Substitutions in a nanobody against a bacterial PH domain protein

The target was a PH domain-containing protein from Pseudonocardiaceae, possibly a single domain of it.

Target sequence: MRPDLEQRLAVIPRRLRARHGDDARRLDLMLAPDERVRAVTAGPLLGQGNALVVVTDRRILGAGPGWTTSVPYGQLSGVVADRRLVLLSTVTIHAAGRVWALRSPRQAADEFVAAVRQAAGLASPV

Starting nanobody, numbered sequentially along the chain: QVQLVESGGGLVQAGGSLRLSCAASGSIFSDDIMGWYRQAPGKQRELVAAINGGGRTVYADSVKGRFTLSRDNAKNTVYLQMNSLKPEDTAVYYCNVPSRGPYWGQGTQVTVSS

Computed backbone of the complex, before any changes:
Amino acid sequence: MRPDLEQRLAVIPRRLRARHGDDARRLDLMLAPDERVRAVTAGPLLGQGNALVVVTDRRILGAGPGWTTSVPYGQLSGVVADRRLVLLSTVTIHAAGRVWALRSPRQAADEFVAAVRQAAGLASPV
Amino acid sequence: QVQLVESGGGLVQAGGSLRLSCAASGSIFSDDIMGWYRQAPGKQRELVAAINGGGRTVYADSVKGRFTLSRDNAKNTVYLQMNSLKPEDTAVYYCNVPSRGPYWGQGTQVTVSS
Repeated sequence: MRPDLEQRLAVIPRRLRARHGDDARRLDLMLAPDERVRAVTAGPLLGQGNALVVVTDRRILGAGPGWTTSVPYGQLSGVVADRRLVLLSTVTIHAAGRVWALRSPRQAADEFVAAVRQAAGLASPV
Repeated sequence: QVQLVESGGGLVQAGGSLRLSCAASGSIFSDDIMGWYRQAPGKQRELVAAINGGGRTVYADSVKGRFTLSRDNAKNTVYLQMNSLKPEDTAVYYCNVPSRGPYWGQGTQVTVSS
């Protein structure tokens, strides 16, 4: 597994890392040699089950049971974190006319959204 | 739509070998990842091996050095060579193209007797 992905996965709680080992292996296959991993988060993706989501310098990648997806920043129209409960946020990703909603711990959701905006060149706060 | 046909499963003694095939039809691109998953009774489905369009592979730790995944892009087919089989490898093996959504083939049963 490439070092930048491994380093970012290390900040994920051990139980989540173990759950998403297969997802991480498949995302490793998708990364270009010169692509850089900027952030990683994991959680339930509404309607799809638990997912691992990766922010790179080029795109958002996602993986879950039997599926992967790639969202280049040119297709991205928005990313926001919406606080529904004290401890959880919903990260909503709008791209190519589709919407994905990921449940994430609040702090990880905020960090993910900030990393997407920085990597995508999306200026300005929410 | 994508259709996946798994074949090559069967009953084999421990230490034996099997070769699984998965033929994909429909809208498959040469750069799509293809892979094998397995599910034993009472367990969650787990990744066995996956291969990208360029031929780079990843394996579950439990099968490294024993299983080899290869791909024929002209036929949209992947082959899983399974050597040194163990009873723990007993499962239904499913082929998958993850970029096409969570589509699973019908599966092929592999049973390894002691």

All structures and binding outcomes described here were computed, not measured.

Round 1. The starting binder, the first baseline, was changed by Ile51Tyr + Arg56His + Pro98Val. What followed was a large impairment of predicted binding. In CDR2, Ile51 had only grazed target Leu29, but Arg56 had formed a salt bridge with target Asp28, which the shorter, mostly neutral histidine would struggle to keep. In CDR3, Pro98 had rested against target Trp67 and Thr68. The variant could not be placed reliably, and no single substitution could be blamed.

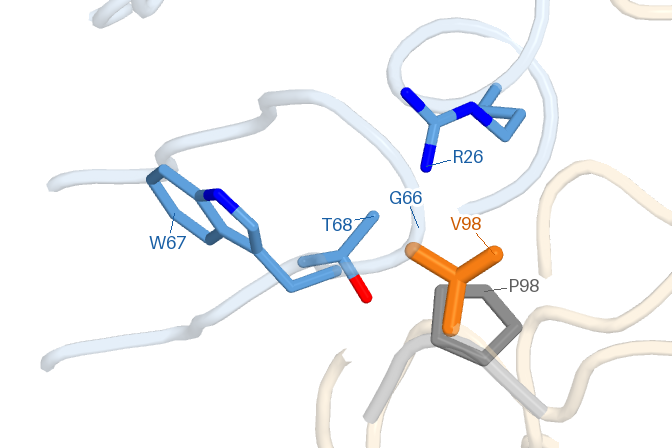
Pro98Val, overlaid on the baseline pose near target Arg26, Gly66, Trp67 and Thr68, with the old side chain gray, the new one orange and target residues blue. Throughout, dashed lines are the polar contacts of just the one model drawn; the text counts only contacts that most of the models share.

Round 2. Pro102Gly rendered the binder more potent in the prediction and became the baseline. The CDR3 proline had lightly touched target Pro65, Gly66 and Trp67. Glycine kept only the last two, and framework Leu47 stopped leaning on target Arg25. These contacts did not explain the gain, though removing the rigid ring may have let the loop settle more comfortably.

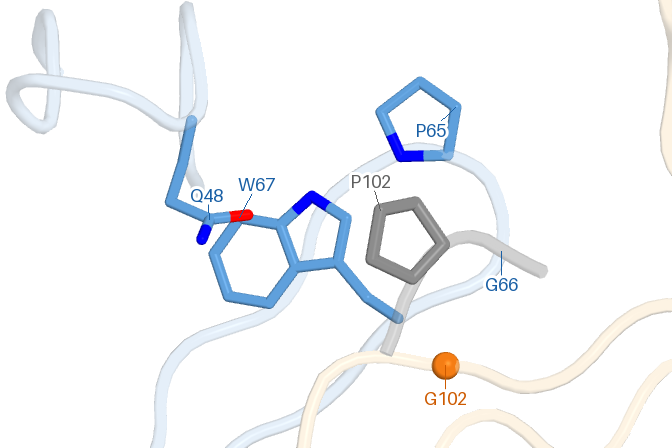
Pro102Gly beside target Pro65, Gly66 and Trp67.

Round 3. Here Ile33Leu + Arg56Ile + Val58Glu was examined. Predicted binding was greatly diminished, and the variant had no dependable pose. Ile33 in CDR1 had nestled against target Leu29 and Met30, and Val58 in CDR2 against target Arg25 and Leu29. Glutamate might have paired with Arg25, but it also brought charge beside a leucine, while isoleucine at 56 could not form the salt bridge.

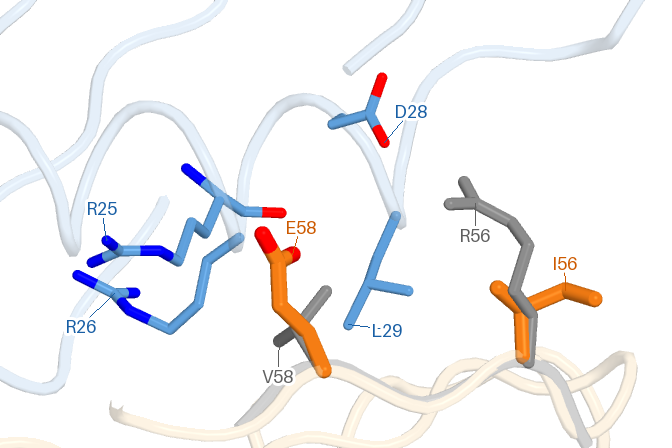
Val58Glu + Arg56Ile, overlaid on the baseline pose near target Arg25, Asp28 and Leu29.

Round 4. The baseline was changed by Ile33Val + Asn96Thr + Gly101Glu. The result was a severe impairment of modelled binding, with no trustworthy placement. Valine offered less hydrophobic surface to target Leu29 and Met30. In CDR3, threonine replaced an asparagine hydrogen-bonded to the backbone of target Gly66, and glutamate added charge where glycine had skimmed target Trp67 and Thr68. Any of these could have contributed.

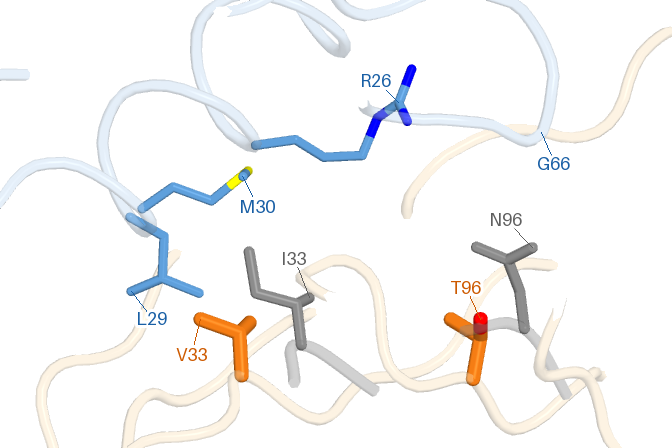
Ile33Val + Asn96Thr with target Leu29, Met30 and Gly66.

Round 5. Ile33Phe + Thr57Met + Gly102Ser rendered the binder far less potent in the model. Thr57 in CDR2 had only brushed target Leu29, and Gly102 had been similarly peripheral. Ile33 had made the substantial contact, so an aromatic ring crowding target Leu29 and Met30 was one plausible cause, but the pose was too uncertain to check.

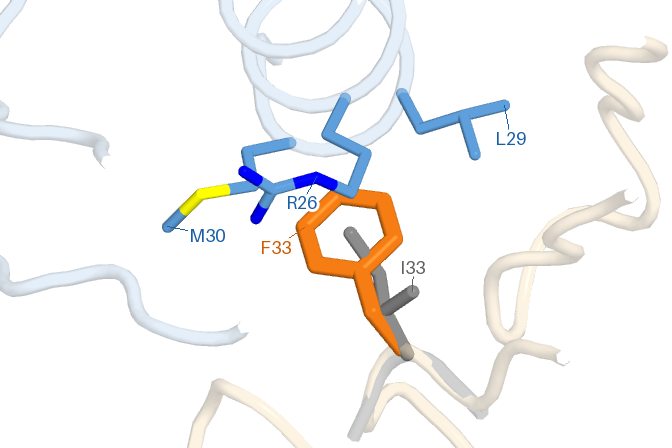
Ile33Phe, overlaid on the baseline pose near target Arg26, Leu29 and Met30.

Round 6. Here Arg56Val + Val58Trp + Gly101Ile was examined. Predicted binding fell sharply, and no convincing complex emerged. Valine at 56 could not offer target Asp28 a charge or a side-chain hydrogen bond. Tryptophan put a large ring where a small side chain had met target Arg25 and Leu29, and isoleucine probably stiffened CDR3. Their effects could not be separated.

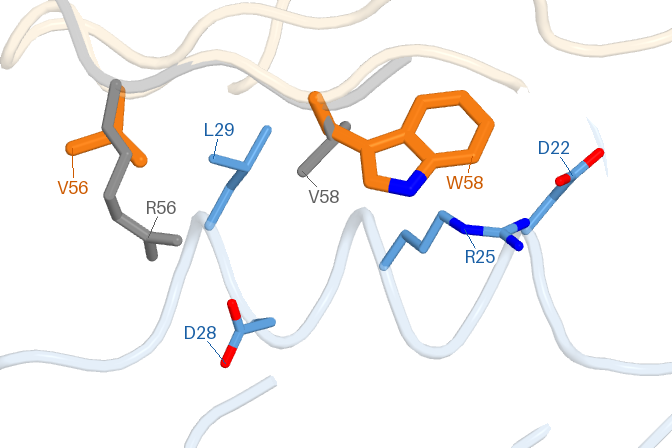
Arg56Val + Val58Trp, overlaid on the baseline pose near target Arg25, Asp28 and Leu29.

Round 7. CDR3 was changed by Asn96Asp + Pro98Tyr + Arg100Asn. What followed was a large loss of predicted binding, with the pose unresolved. Aspartate has asparagine's shape but lacks its hydrogen-bond donor, which may have mattered opposite the backbone of target Gly66. Tyrosine added bulk where Pro98 had lain along target Trp67 and Thr68. Arg100 had made only glancing contact with Thr68.

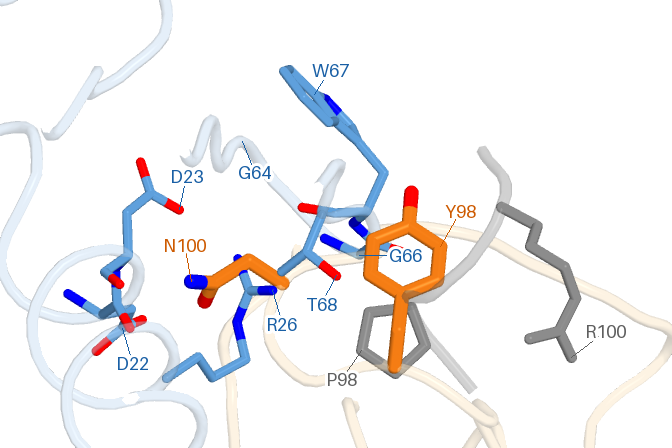
Pro98Tyr + Arg100Asn, overlaid on the baseline pose near target Arg26, Gly66, Trp67 and Thr68.

Round 8. Arg56Met alone rendered the binder much less potent in the prediction, leaving no reliable pose. Arginine had lain against target Leu29, formed a salt bridge with target Asp28 and hydrogen-bonded to its backbone. Methionine keeps a long, flexible chain but lacks the charged tip, which suggested that the polar interactions were crucial. The earlier variants with histidine, isoleucine or valine here fitted that reading.

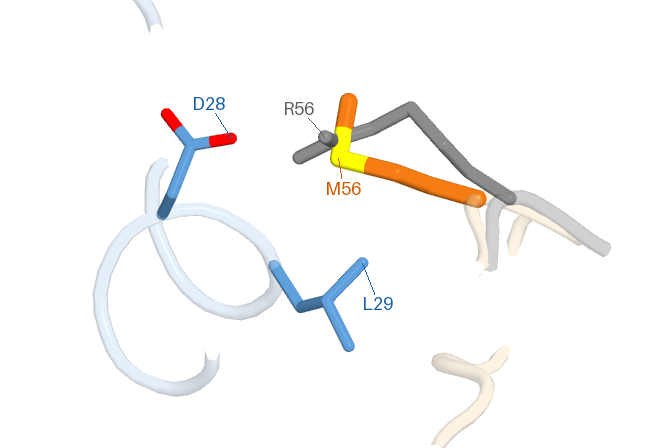
Arg56Met, overlaid on the baseline pose near target Asp28 and Leu29.

Round 9. Here Ile33Tyr was examined on its own. Computed binding was greatly diminished, and the binder's position became uncertain. Isoleucine had presented a compact hydrophobic surface to target Leu29 and Met30. A long, flat ring ending in a hydroxyl probably fitted that helical patch poorly.

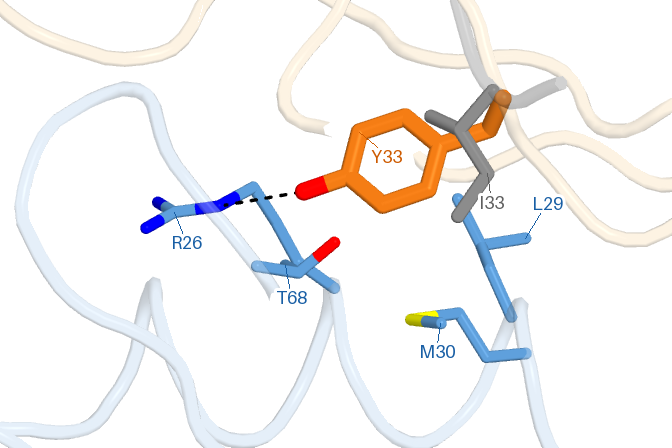
Ile33Tyr with target Arg26, Leu29, Met30 and Thr68.

Round 10. The baseline was changed by Ile33Leu + Thr57Leu + Gly101Asn. The predicted consequence was a large impairment. Leu33 kept the contacts with target Leu29 and Met30 and added target Arg26, while Leu57 grazed Leu29 as threonine had. Asn101 lost glycine's light touch on target Trp67 and Thr68, and binder Asn96 no longer pressed against target Gly66. CDR3 may have shifted, but these modest changes did not account for so large a drop.

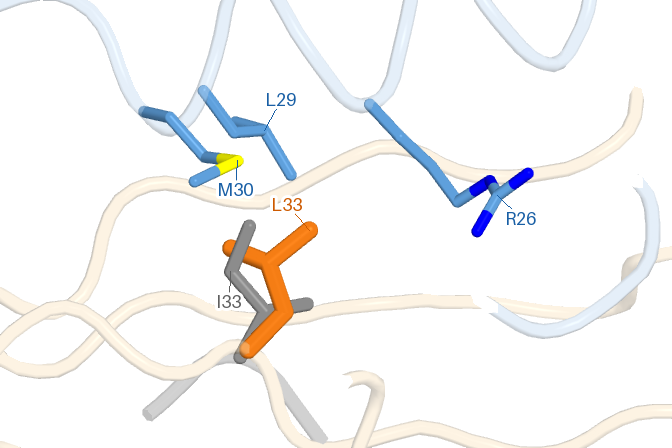
Ile33Leu with target Arg26, Leu29 and Met30.

Round 11. Arg56Val + Asn96Phe + Val97Ile rendered the binder far less potent in the model, which found no credible pose. Val97 had been marginal, just reaching target Gly66. The other substitutions removed the side chains that bonded to target Asp28 and Gly66. Given round 8, losing Arg56 could have been enough, so little was learned about positions 96 and 97.

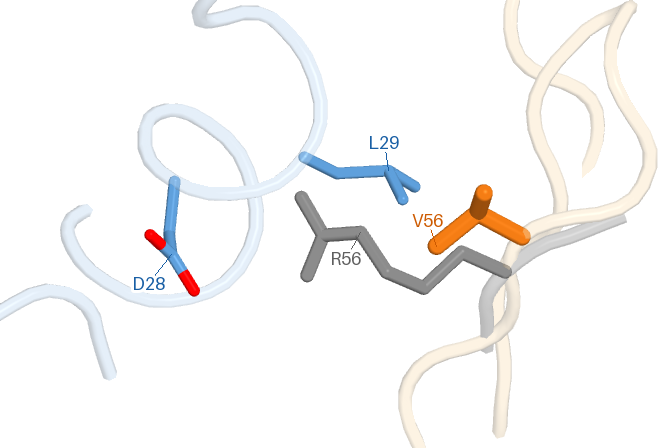
Arg56Val with target Asp28 and Leu29.

Round 12. Here Ile33Thr was examined. Predicted binding dropped steeply, with no well-defined complex. Threonine branches like isoleucine but is smaller and polar, so it probably covered target Leu29 and Met30 poorly. Together with round 9, this suggested that the site needed both the size and the hydrophobicity of isoleucine.

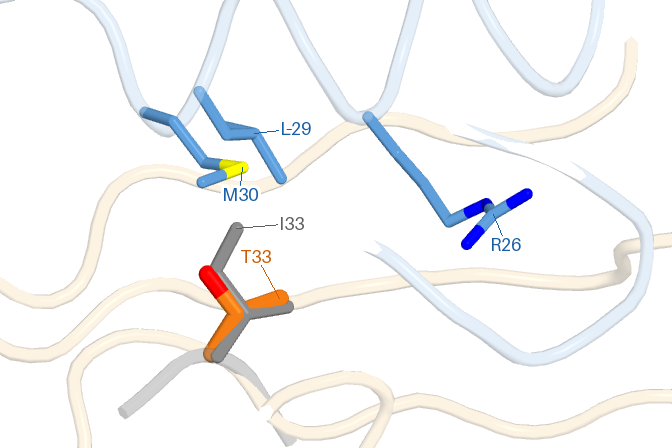
Ile33Thr with target Arg26, Leu29 and Met30.

Round 13. The baseline was changed by Gly102Asn. What followed was an impairment of predicted binding, so glycine stayed. It had skimmed target Gly66 and Trp67, whereas asparagine made no consistent contact. So small a contact change explained little, but the loop may have benefited from glycine's backbone freedom or lack of bulk.

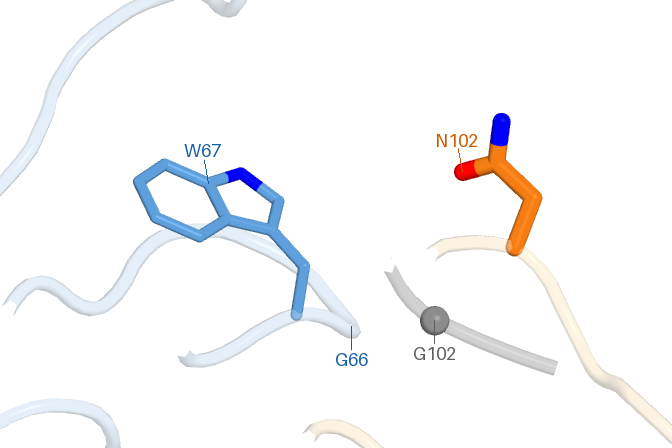
Gly102Asn beside target Gly66 and Trp67.

Round 14. Val58Asn + Pro98Ser + Arg100Met rendered the binder more potent in the prediction, and all three entered the baseline. Asn58 kept valine's contacts with target Arg25 and Leu29 and added a hydrogen bond to Arg25. Ser98 preserved proline's contacts with target Trp67 and Thr68, including the backbone pairing, and gained another hydrogen bond to Thr68. Met100 settled against target Thr69 and Trp100, where arginine had only brushed Thr68. Binder Ile33 also reached target Arg26. Each substitution plausibly helped, but none was tested alone.

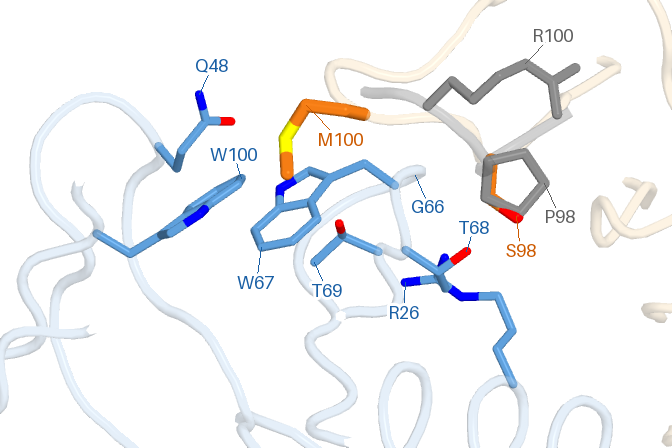
Pro98Ser + Arg100Met with target Trp67, Thr68, Thr69 and Trp100.

Round 15. Here Gly101Phe was examined. Predicted binding was enhanced, and the variant became the baseline. Glycine had lightly touched target Gln48 and Trp67, and phenylalanine only grazed Trp67, so direct aromatic packing was an unlikely explanation. Backbone pairing with target Thr68, however, moved from binder Ser98 to Ser99 and Met100. The gain may have come from CDR3 aligning better with the target strand, something not seen with asparagine here in round 10.

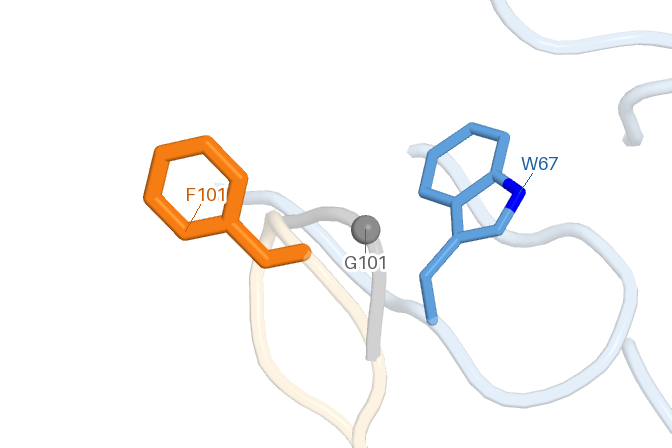
Gly101Phe beside target Trp67.

Round 16. The baseline was changed by Gly102Met. The outcome was a large impairment of modelled binding. Methionine made fuller contact with target Gly66 and Trp67 than glycine had, but binder Asn58 and the backbone of binder Leu47 lost their hydrogen bonds to target Arg25. The extra bulk may have tilted the binder away from the helix, so that a local gain cost more elsewhere.

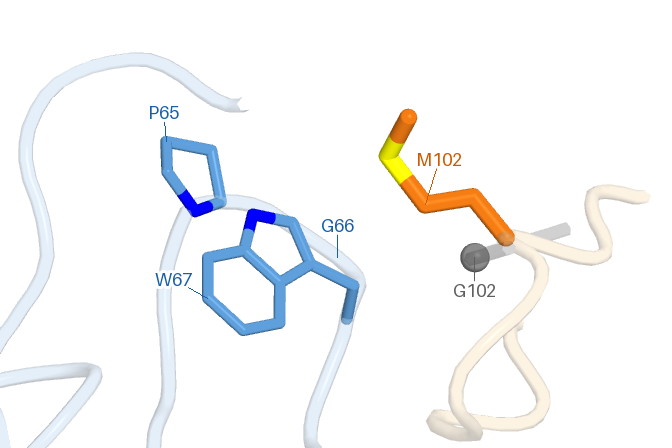
Gly102Met beside target Pro65, Gly66 and Trp67.

The best design was the baseline from round 15, carrying Val58Asn + Pro98Ser + Arg100Met + Gly101Phe + Pro102Gly. It was predicted to bind far better than the starting nanobody, with a confidently modelled interface.

Final sequence: QVQLVESGGGLVQAGGSLRLSCAASGSIFSDDIMGWYRQAPGKQRELVAAINGGGRTNYADSVKGRFTLSRDNAKNTVYLQMNSLKPEDTAVYYCNVSSMFGYWGQGTQVTVSS

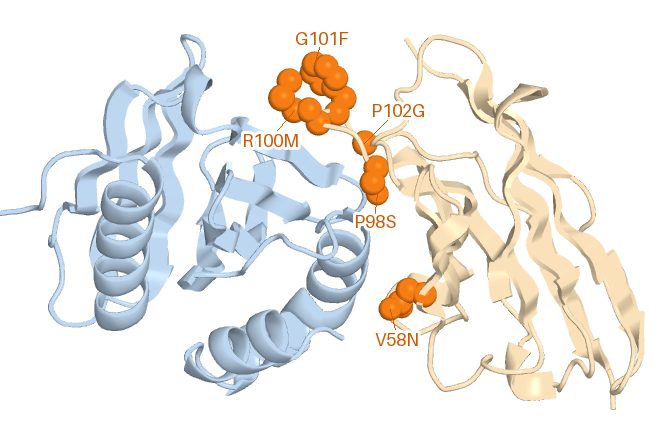
The whole final complex, with the target pale blue, the binder pale orange and side chains that differ from the start as orange spheres.

The predictions favored a binder that held both the target's helix, from Asp22 to Met30, and its Gly66 to Thr68 segment. On the helix, they favored isoleucine at binder position 33 against target Arg26, Leu29 and Met30, and arginine at 56 for the salt bridge to target Asp28 and hydrogen bonds to the nearby backbone. A compact hydrogen-bonding asparagine at 58 suited target Arg25, though its contribution was never isolated. Binder Tyr37, Leu47 and Asn52 also held the helix but were never varied.

Along the second segment, binder Asn96 and Trp104 met target Gly66, a small Ser98 lay against target Trp67 and Thr68 and bonded to target Arg26, and the backbone of binder residues 99 and 100 paired with Thr68. Binder Met100 finished against target Arg98. Phenylalanine at 101 and glycine at 102 were favored, apparently for their effect on loop shape. The predictions argued against removing the charge at 56, placing a bulky aromatic or small polar residue at 33, or adding a side chain at 102, even one that touched more of the target.